Q: What surface does the binder cover on this target, a 2'-5' RNA ligase from Actinomycetes?

Target sequence: MQPFEFKRADTSWPEGETLLHVYALCDLASHPALAALVRGARAALRDFPLSHVEDRWLHITIDQITDQVASAIGQDERDQLADALTEHLRDTDPFDLTVGSLLSSRFGVIADLHPDEPLIRLHEAVRATIRDVRGEAAVRYPWGVQHLTISYATQEADSDEAQRLLHRVRPGHAPLRVDAVHLVDVTADSTAKTITWAHLAAIPLGTPD

Starting 79-residue minibinder: MSEAEKLLRRYGIEDPEEIEYQKRLMKEYGGMDPDDVTNEKLERFARNVKATGDLEAAREARRILRRYQLQDGLVEAHQ

In silico complex, binder last:
């Protein structure tokens, strides 16, 4: 592992600035197996140089707005974006994920997510919405793999040793319901290696029953 | 040590019998010779194992694929 670096697309996170992201969130109170998986990972790697993501800051990044910092995006446009997401996501049904396996990456620890197809559709719908509201520059970068970050690396560490310990964590997989996305104003702390946010809007998937 | 064995040990598989079992699956479902591991063959391996309907085998094949991709920088996990 190498120390994690927070980024705006392919550049460093702008110092002193926040960014608007779109997340799926993890309600651990209603997902006890996921809570156990996350705690098991933290316990297995307690002696590693990792910033473990706190329960309230666990997130699945669906997309990011990268053409401007959050302070340059006014309330009227934030409201327009939330409304556009609500309109576009009426056609996206809620779905269930399996969270797992735990993976040591180059820059920390993630959980993989299954199945891929509903996550890819959700990402594409959110990205299309951001493009419609802000333009192509906001989403020009290629998207990576869908994941749940468990921990950010703070120093160099043996990723193969970490993987060996993570392989023993039980449960190794846990269910998660995705029924909403959230527009958030994200703060990155490059020293503490943390992501935190102010919640701006909850956007339900599909139409109310 | 073959490329396939190195990958399986990096995933966290240490049992020699399990390593040989997984190498046979990687050859059968991915067309991988032990010293010719590629992202394309690993994706084929994971896809073909998933198509068998064996959930645990599909999970294991997916873990192996993702460990390879994330360590070699073939994919990125954004914050």
């Amino acid at each position: 592992m190498q120390p994690f670096e927070f980024k705006r697309a392919d550049t460093s996170w702008p110092e002193g600035e926040t960014l608007l992201h779109v997340y799926a969130l993890c309600d651990l109170a209603s997902h006890p197996a996921l809570a156990a998986l996350v705690r098991g990972a933290r316990a297995a790697l307690r002696d590693f140089p990792l910033s473990h993501v706190e329960d309230r800051w666990l997130h699945i990044t669906i997309d990011q707005i990268t053409d401007q910092v959050a302070s340059a995006i006014g309330q009227d446009e934030r409201d327009q974006l939330a409304d556009a997401l609500t309109e576009h996501l009426r056609d996206t049904d809620p779905f269930d994920l399996t969270v797992g396996s735990l993976l040591s990456s180059r820059f920390g620890v993630i959980a993989d997510l299954h199945p891929d197809e509903p996550l890819i559709r959700l990402h594409e719908a959110v990205r299309a919405t951001i493009r419609d509201v802000r333009g192509e520059a906001a989403v020009r970068y290629p998207w990576g793999v869908q994941h749940l970050t468990i921990s950010y690396a703070t120093q160099e560490a043996d990723s193969d040793e970490a993987q060996r310990l993570l392989h023993r964590v039980r449960p190794g997989h846990a269910p998660l319901r995705v029924d909403a996305v959230h527009l958030v104003d994200v703060t990155a702390d490059s020293t503490a290696k943390t992501i935190t946010w102010a919640h701006l809007a909850a956007i339900p998937l599909g139409t109310p029953d | 040590m073959s490329e396939a064995e190195k990958l399986l040990r990096r995933y966290g598989i240490e049992d020699p019998e399990e390593i040989e079992y997984q190498k046979r699956l990687m050859k059968e479902y991915g067309g991988m010779d032990p010293d010719d591991v590629t992202n394309e063959k690993l994706e084929r391996f994971a896809r073909n194992v998933k198509a068998t309907g064996d959930l645990e085998a599909a999970r294991e094949a997916r873990r192996i694929l993702r460990r390879y991709q994330l360590q070699d920088g073939l994919v990125e996990a954004h914050q």

A: It covers strand residues such as L103, I110 and D112, the helical stretch from S159 to R168, and several loops. The binder meets them with helix 1, helix 4 and its C-terminal tail. All structures and binding outcomes here are computed, not measured.

Q: Binder R62, in helix 4, forms salt bridges with target D112 and D116. Is a gain, a loss or no change predicted from R62N?

A: A large loss. N62 hydrogen-bonds to D112 and rests against target H114, but a neutral amide probably cannot replace two salt bridges.

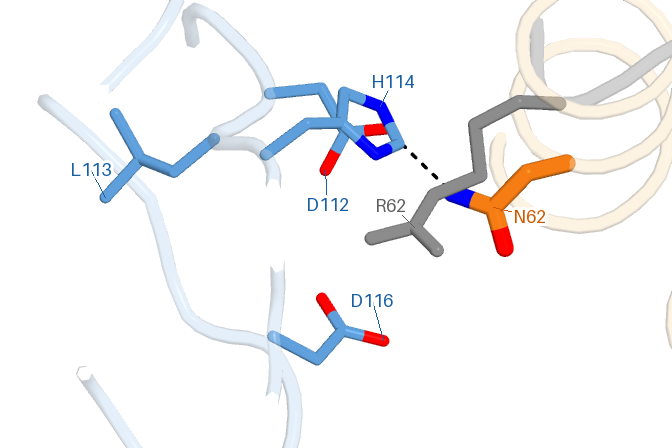
R62N beside target D112 and D116, with the old side chain gray, the new one orange and target residues blue. In every panel, a dashed line is a polar contact in that particular model; the description keeps to bonds found in a majority of the models.

Q: True or false: replacing that same bridging arginine through R62M would boost predicted affinity.

A: False; it falls steeply. The methionine has no reliably modelled placement, but both mutations remove the positive charge, which suggests this acidic patch needs it. R62 stays.

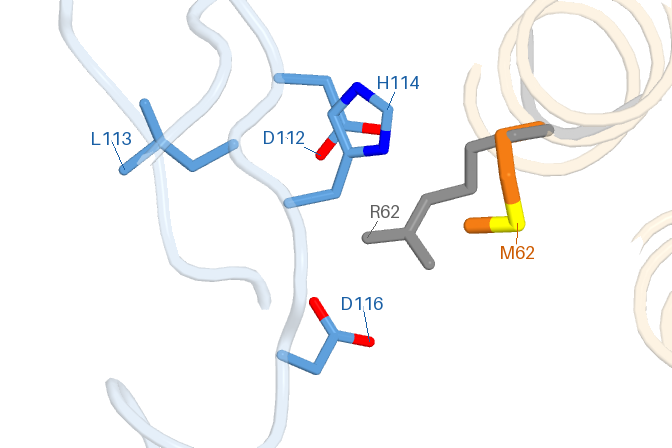
R62M beside target D112 and D116.

Q: Binder R67, in helix 4, bridges to target D160, hydrogen-bonds to S104 and S159, and touches Q163. Following R67Y, how does predicted binding compare with the running best?

A: It is better, and R67Y is carried forward. Y67 hydrogen-bonds to D160 and lies against Q163, where a rigid ring with a polar tip may fit better.

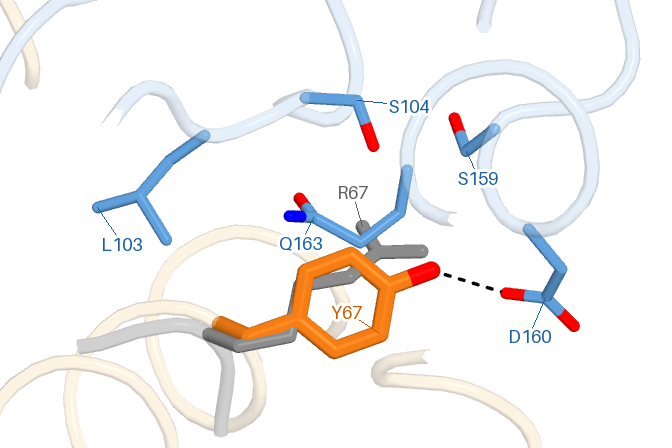
R67Y with target S159, D160 and Q163.

Q: Binder R10, in helix 1, has a salt bridge to target D160. Does R10Y bring stronger predicted binding?

A: No, it weakens greatly. Y10 still touches D160, so the missing charge pairing is the likely cause.

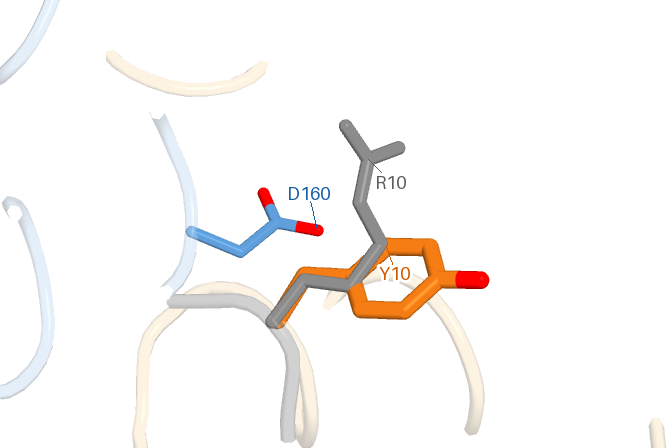
R10Y beside target D160.

Q: Binder R59, in helix 4, leans on target H173. Predicted gain, loss or no change from R59I?

A: A gain, and it is kept. I59 contacts both H114 and H173 on the target, and binder E56 gains a hydrogen bond to H173. A branched hydrocarbon seems to suit these two rings.

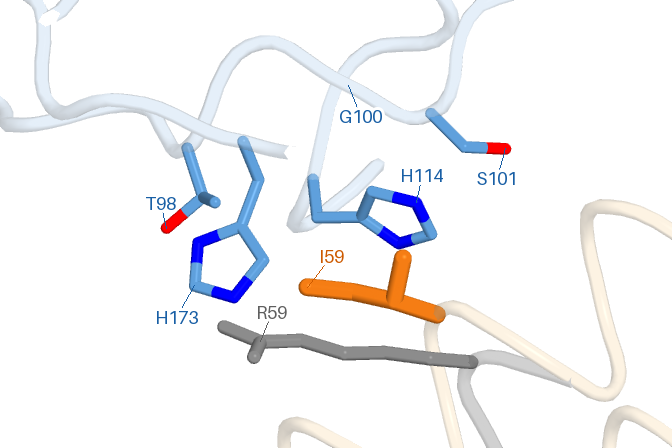
R59I with target H114 and H173.

Q: True or false: I59N, at that contact with two histidines, would raise predicted affinity.

A: False; it goes down. N59 only grazes target H114, and binder E56 loses its hold on H173, supporting the idea that nonpolar packing matters here.

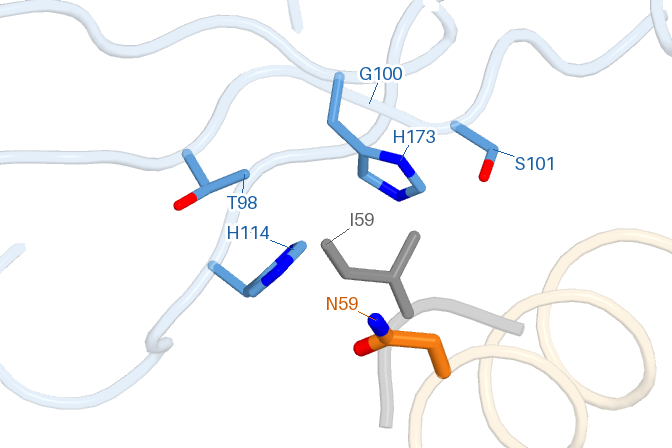
I59N with target H114 and H173.

Q: Binder Y67 now also hydrogen-bonds to the backbone of target S159 and D160. How does modelled binding compare after Y67Q?

A: It is far worse. Q67 still touches target Q163 but makes none of tyrosine's hydrogen bonds, and binder E14 loses its salt bridge to target R168. Glutamine may lack the reach of tyrosine or arginine.

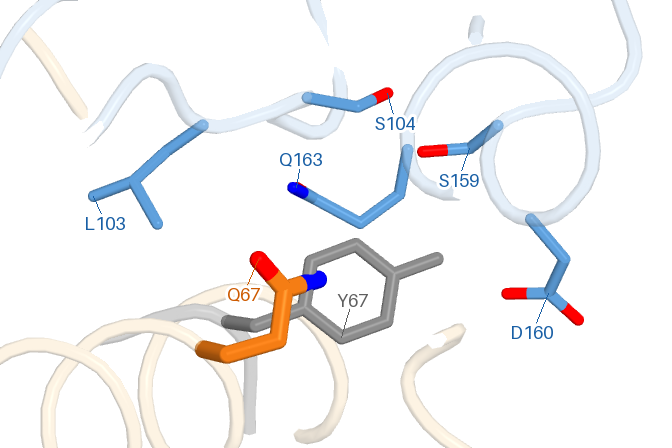
Y67Q with target S159, D160 and Q163.

Q: Binder Y11, in helix 1, rests on target Q163 and H167. Does Y11F strengthen predicted binding?

A: No; it roughly matches the running best, so Y11 stays. F11 keeps only the Q163 contact, and the hydroxyl appears dispensable in this design.

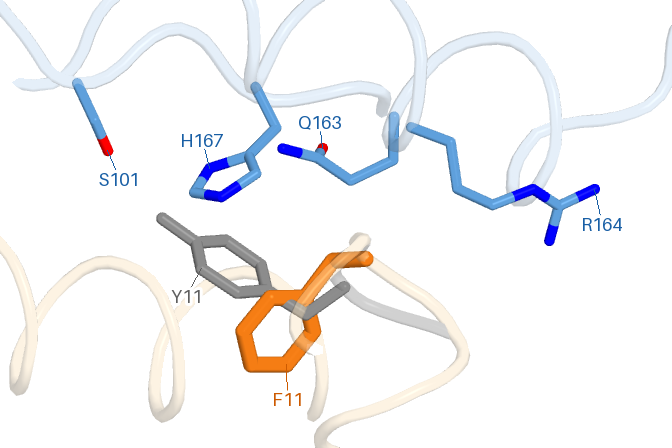
Y11F with target Q163 and H167.

Q: In the binder's tail, H78 touches target Y141 and P142, and its backbone hydrogen-bonds to H147. Is H78I a computed gain, a loss or neither?

A: Neither, and H78 stays. I78 preserves the Y141 contact and the backbone bond, which is probably enough.

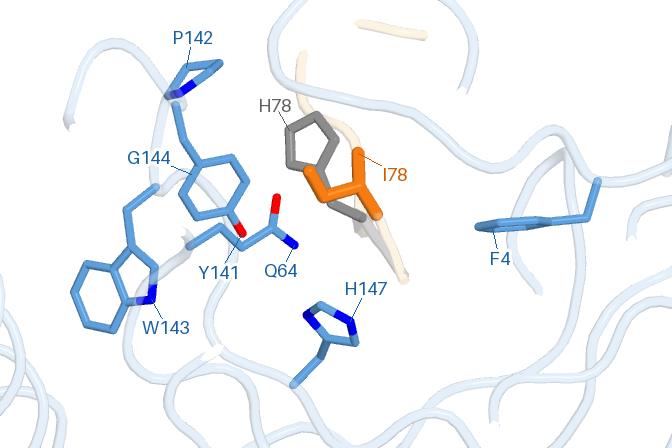
H78I with target Y141, P142 and H147.

Q: Binder Q71, in helix 4, hydrogen-bonds to the backbone of target S104. True or false: Q71K would increase predicted affinity.

A: False; it drops. K71 trades that bond for a salt bridge to target D160, while binder Y67 loses its bonds to the target backbone. The added charge pair apparently does not repay those losses.

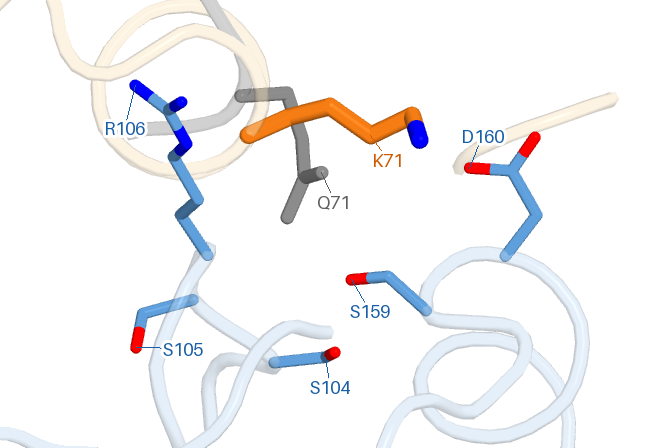
Q71K with target S104, S159 and D160.

Q: Binder L70, in helix 4, nestles against target L103, S105 and I110. Following L70W, where does predicted binding stand?

A: Below the running best. W70 reaches target V145 and H147 and gains a backbone bond with R106, but leaves L103. Binder E14 and K50 lose salt bridges while R66 gains one, so the bulky ring may shift the whole fit.

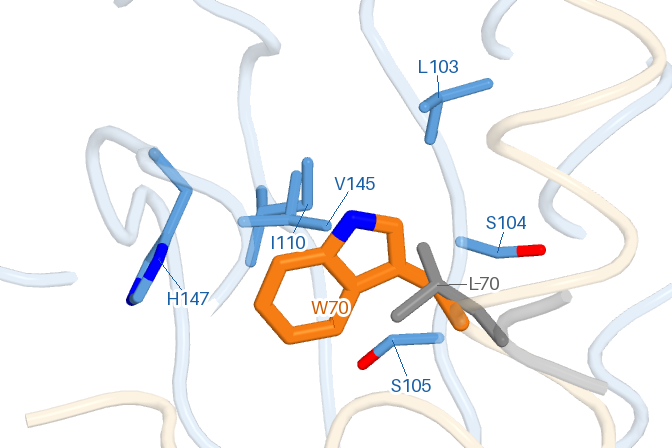
L70W with target L103, I110, V145 and H147.

Q: Does shrinking that same leucine, through L70S, bring stronger modelled binding?

A: No, it weakens sharply. S70 hydrogen-bonds to the backbone of target S104 but gives up L103 and I110, and binder V75 and A77 lose their packing. Leucine probably both covers this hydrophobic patch and helps seat the tail.

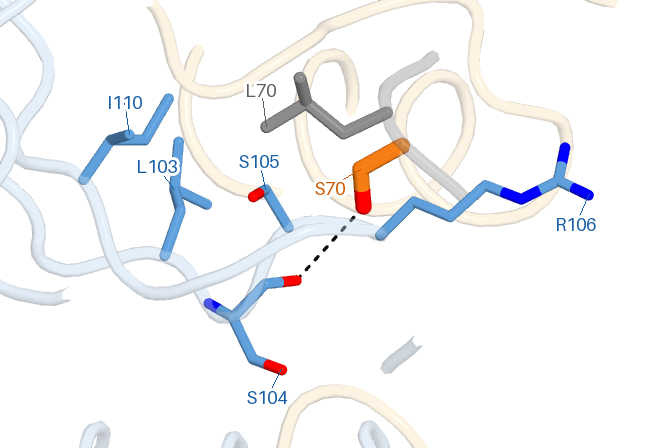
L70S with target L103, S104 and I110.

Q: Binder A77, in the tail, sits against target I110 and H147. Gain, loss or no change expected from A77K?

A: A loss. K77 keeps both contacts, but its neighbours H78 and Q79 slip off target P142 and I195, respectively. The longer side chain may displace the tail.

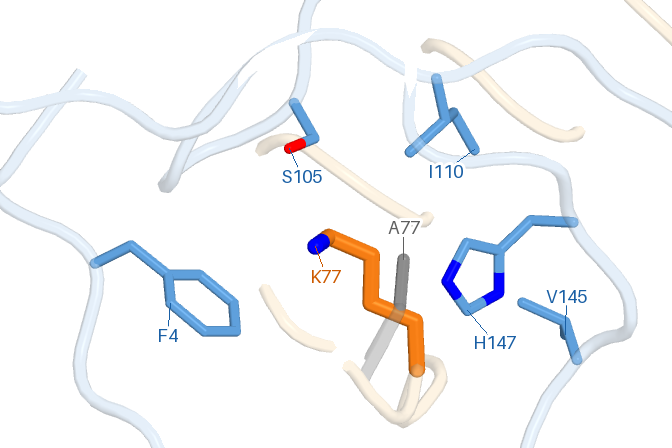
A77K with target I110 and H147.

Q: Binder R9, in helix 1, only skims target R164. True or false: R9M would improve predicted affinity.

A: False; it stays about level, and R9 remains. M9 is just as peripheral, which likely explains why removing the charge matters little.

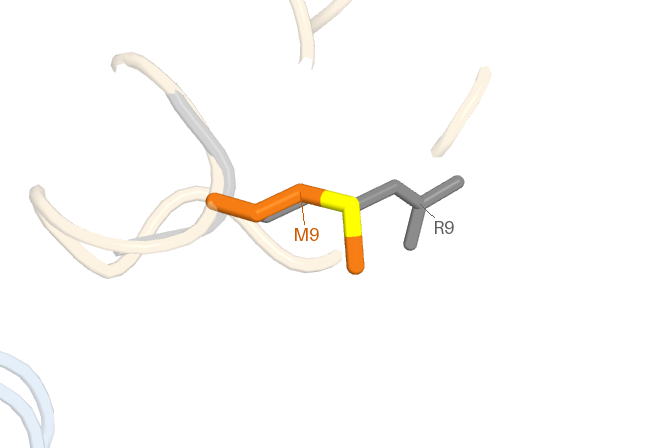
R9M, with no target residue near enough to be drawn.

Q: Binder R63, in helix 4, lies against target S101 and L103. After R63G, how does predicted binding compare?

A: It is better, and R63G joins the running best. G63 hardly reaches either residue, but binder Y11 gains hydrogen bonds to target S101 and Q163, and the backbone of binder G12 bonds to H167. Removing the arginine may let helix 1 settle closer.

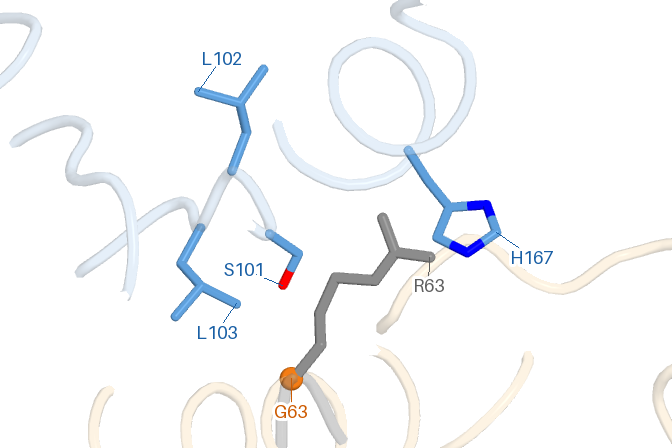
R63G with target S101, L103 and H167.

Q: Binder E76, in the tail, pairs backbone to backbone with target V145. Does E76N give stronger computed binding?

A: No; it is about equal, so E76 stays. N76 makes the same hydrogen bond, which presumably depends little on the side chain.

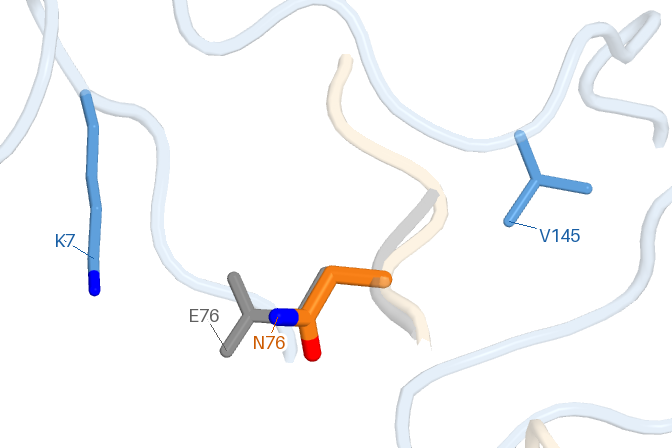
E76N with target K7 and V145.

Q: Binder E56, in helix 4, touches and hydrogen-bonds to target H173. Predicted gain, loss or no change from E56D?

A: Essentially no change, and E56 remains. The shorter acid loses the packing but keeps the hydrogen bond, which seems sufficient.

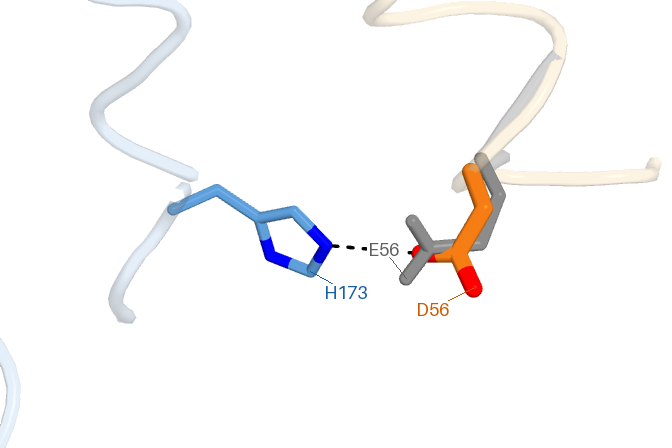
E56D beside target H173.

Q: Binder E60, in helix 4, rests on target H167 and hydrogen-bonds to it. True or false: E60Q would boost predicted affinity.

A: False; it holds about level, and E60 stays. Q60 scarcely meets H167, and binder G12 also loses its bond there. The contacts do not explain why this costs so little.

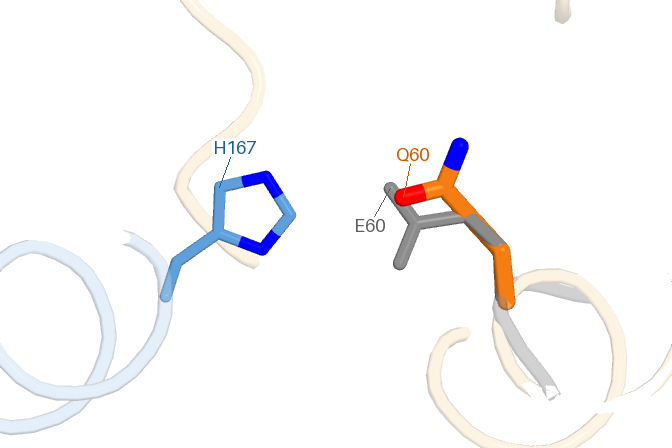
E60Q beside target H167.

Q: Which design ranks best overall?

A: The one carrying R59I, R63G and Y67 in place of R67. It is predicted to bind far better than the start, with a confidently modelled interface.

Its sequence: MSEAEKLLRRYGIEDPEEIEYQKRLMKEYGGMDPDDVTNEKLERFARNVKATGDLEAAIEARGILRYYQLQDGLVEAHQ

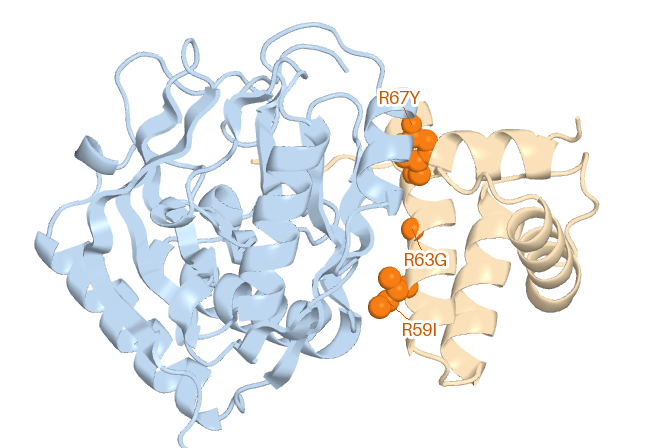
The whole final complex, with the target pale blue, the binder pale orange and side chains that differ from the start as orange spheres.

Q: What does this target want from a binder?

A: The predictions favor arginine at binder positions 62 and 10, facing target D112 and D116, and D160, respectively. They favor tyrosine at 67 for hydrogen bonds around target S159 and D160, and medium-sized hydrophobic residues for packing: leucine at 70 against L103 and I110, and isoleucine at 59 against H114 and H173.

Small residues are favored at binder positions 63 and 77, while 9, 11, 56, 60, 76 and 78 tolerate the mutations tried. The predictions argue against neutralizing 10 or 62, putting asparagine at 59 or glutamine at 67, making 70 much larger or smaller, and placing lysine at 71 or 77.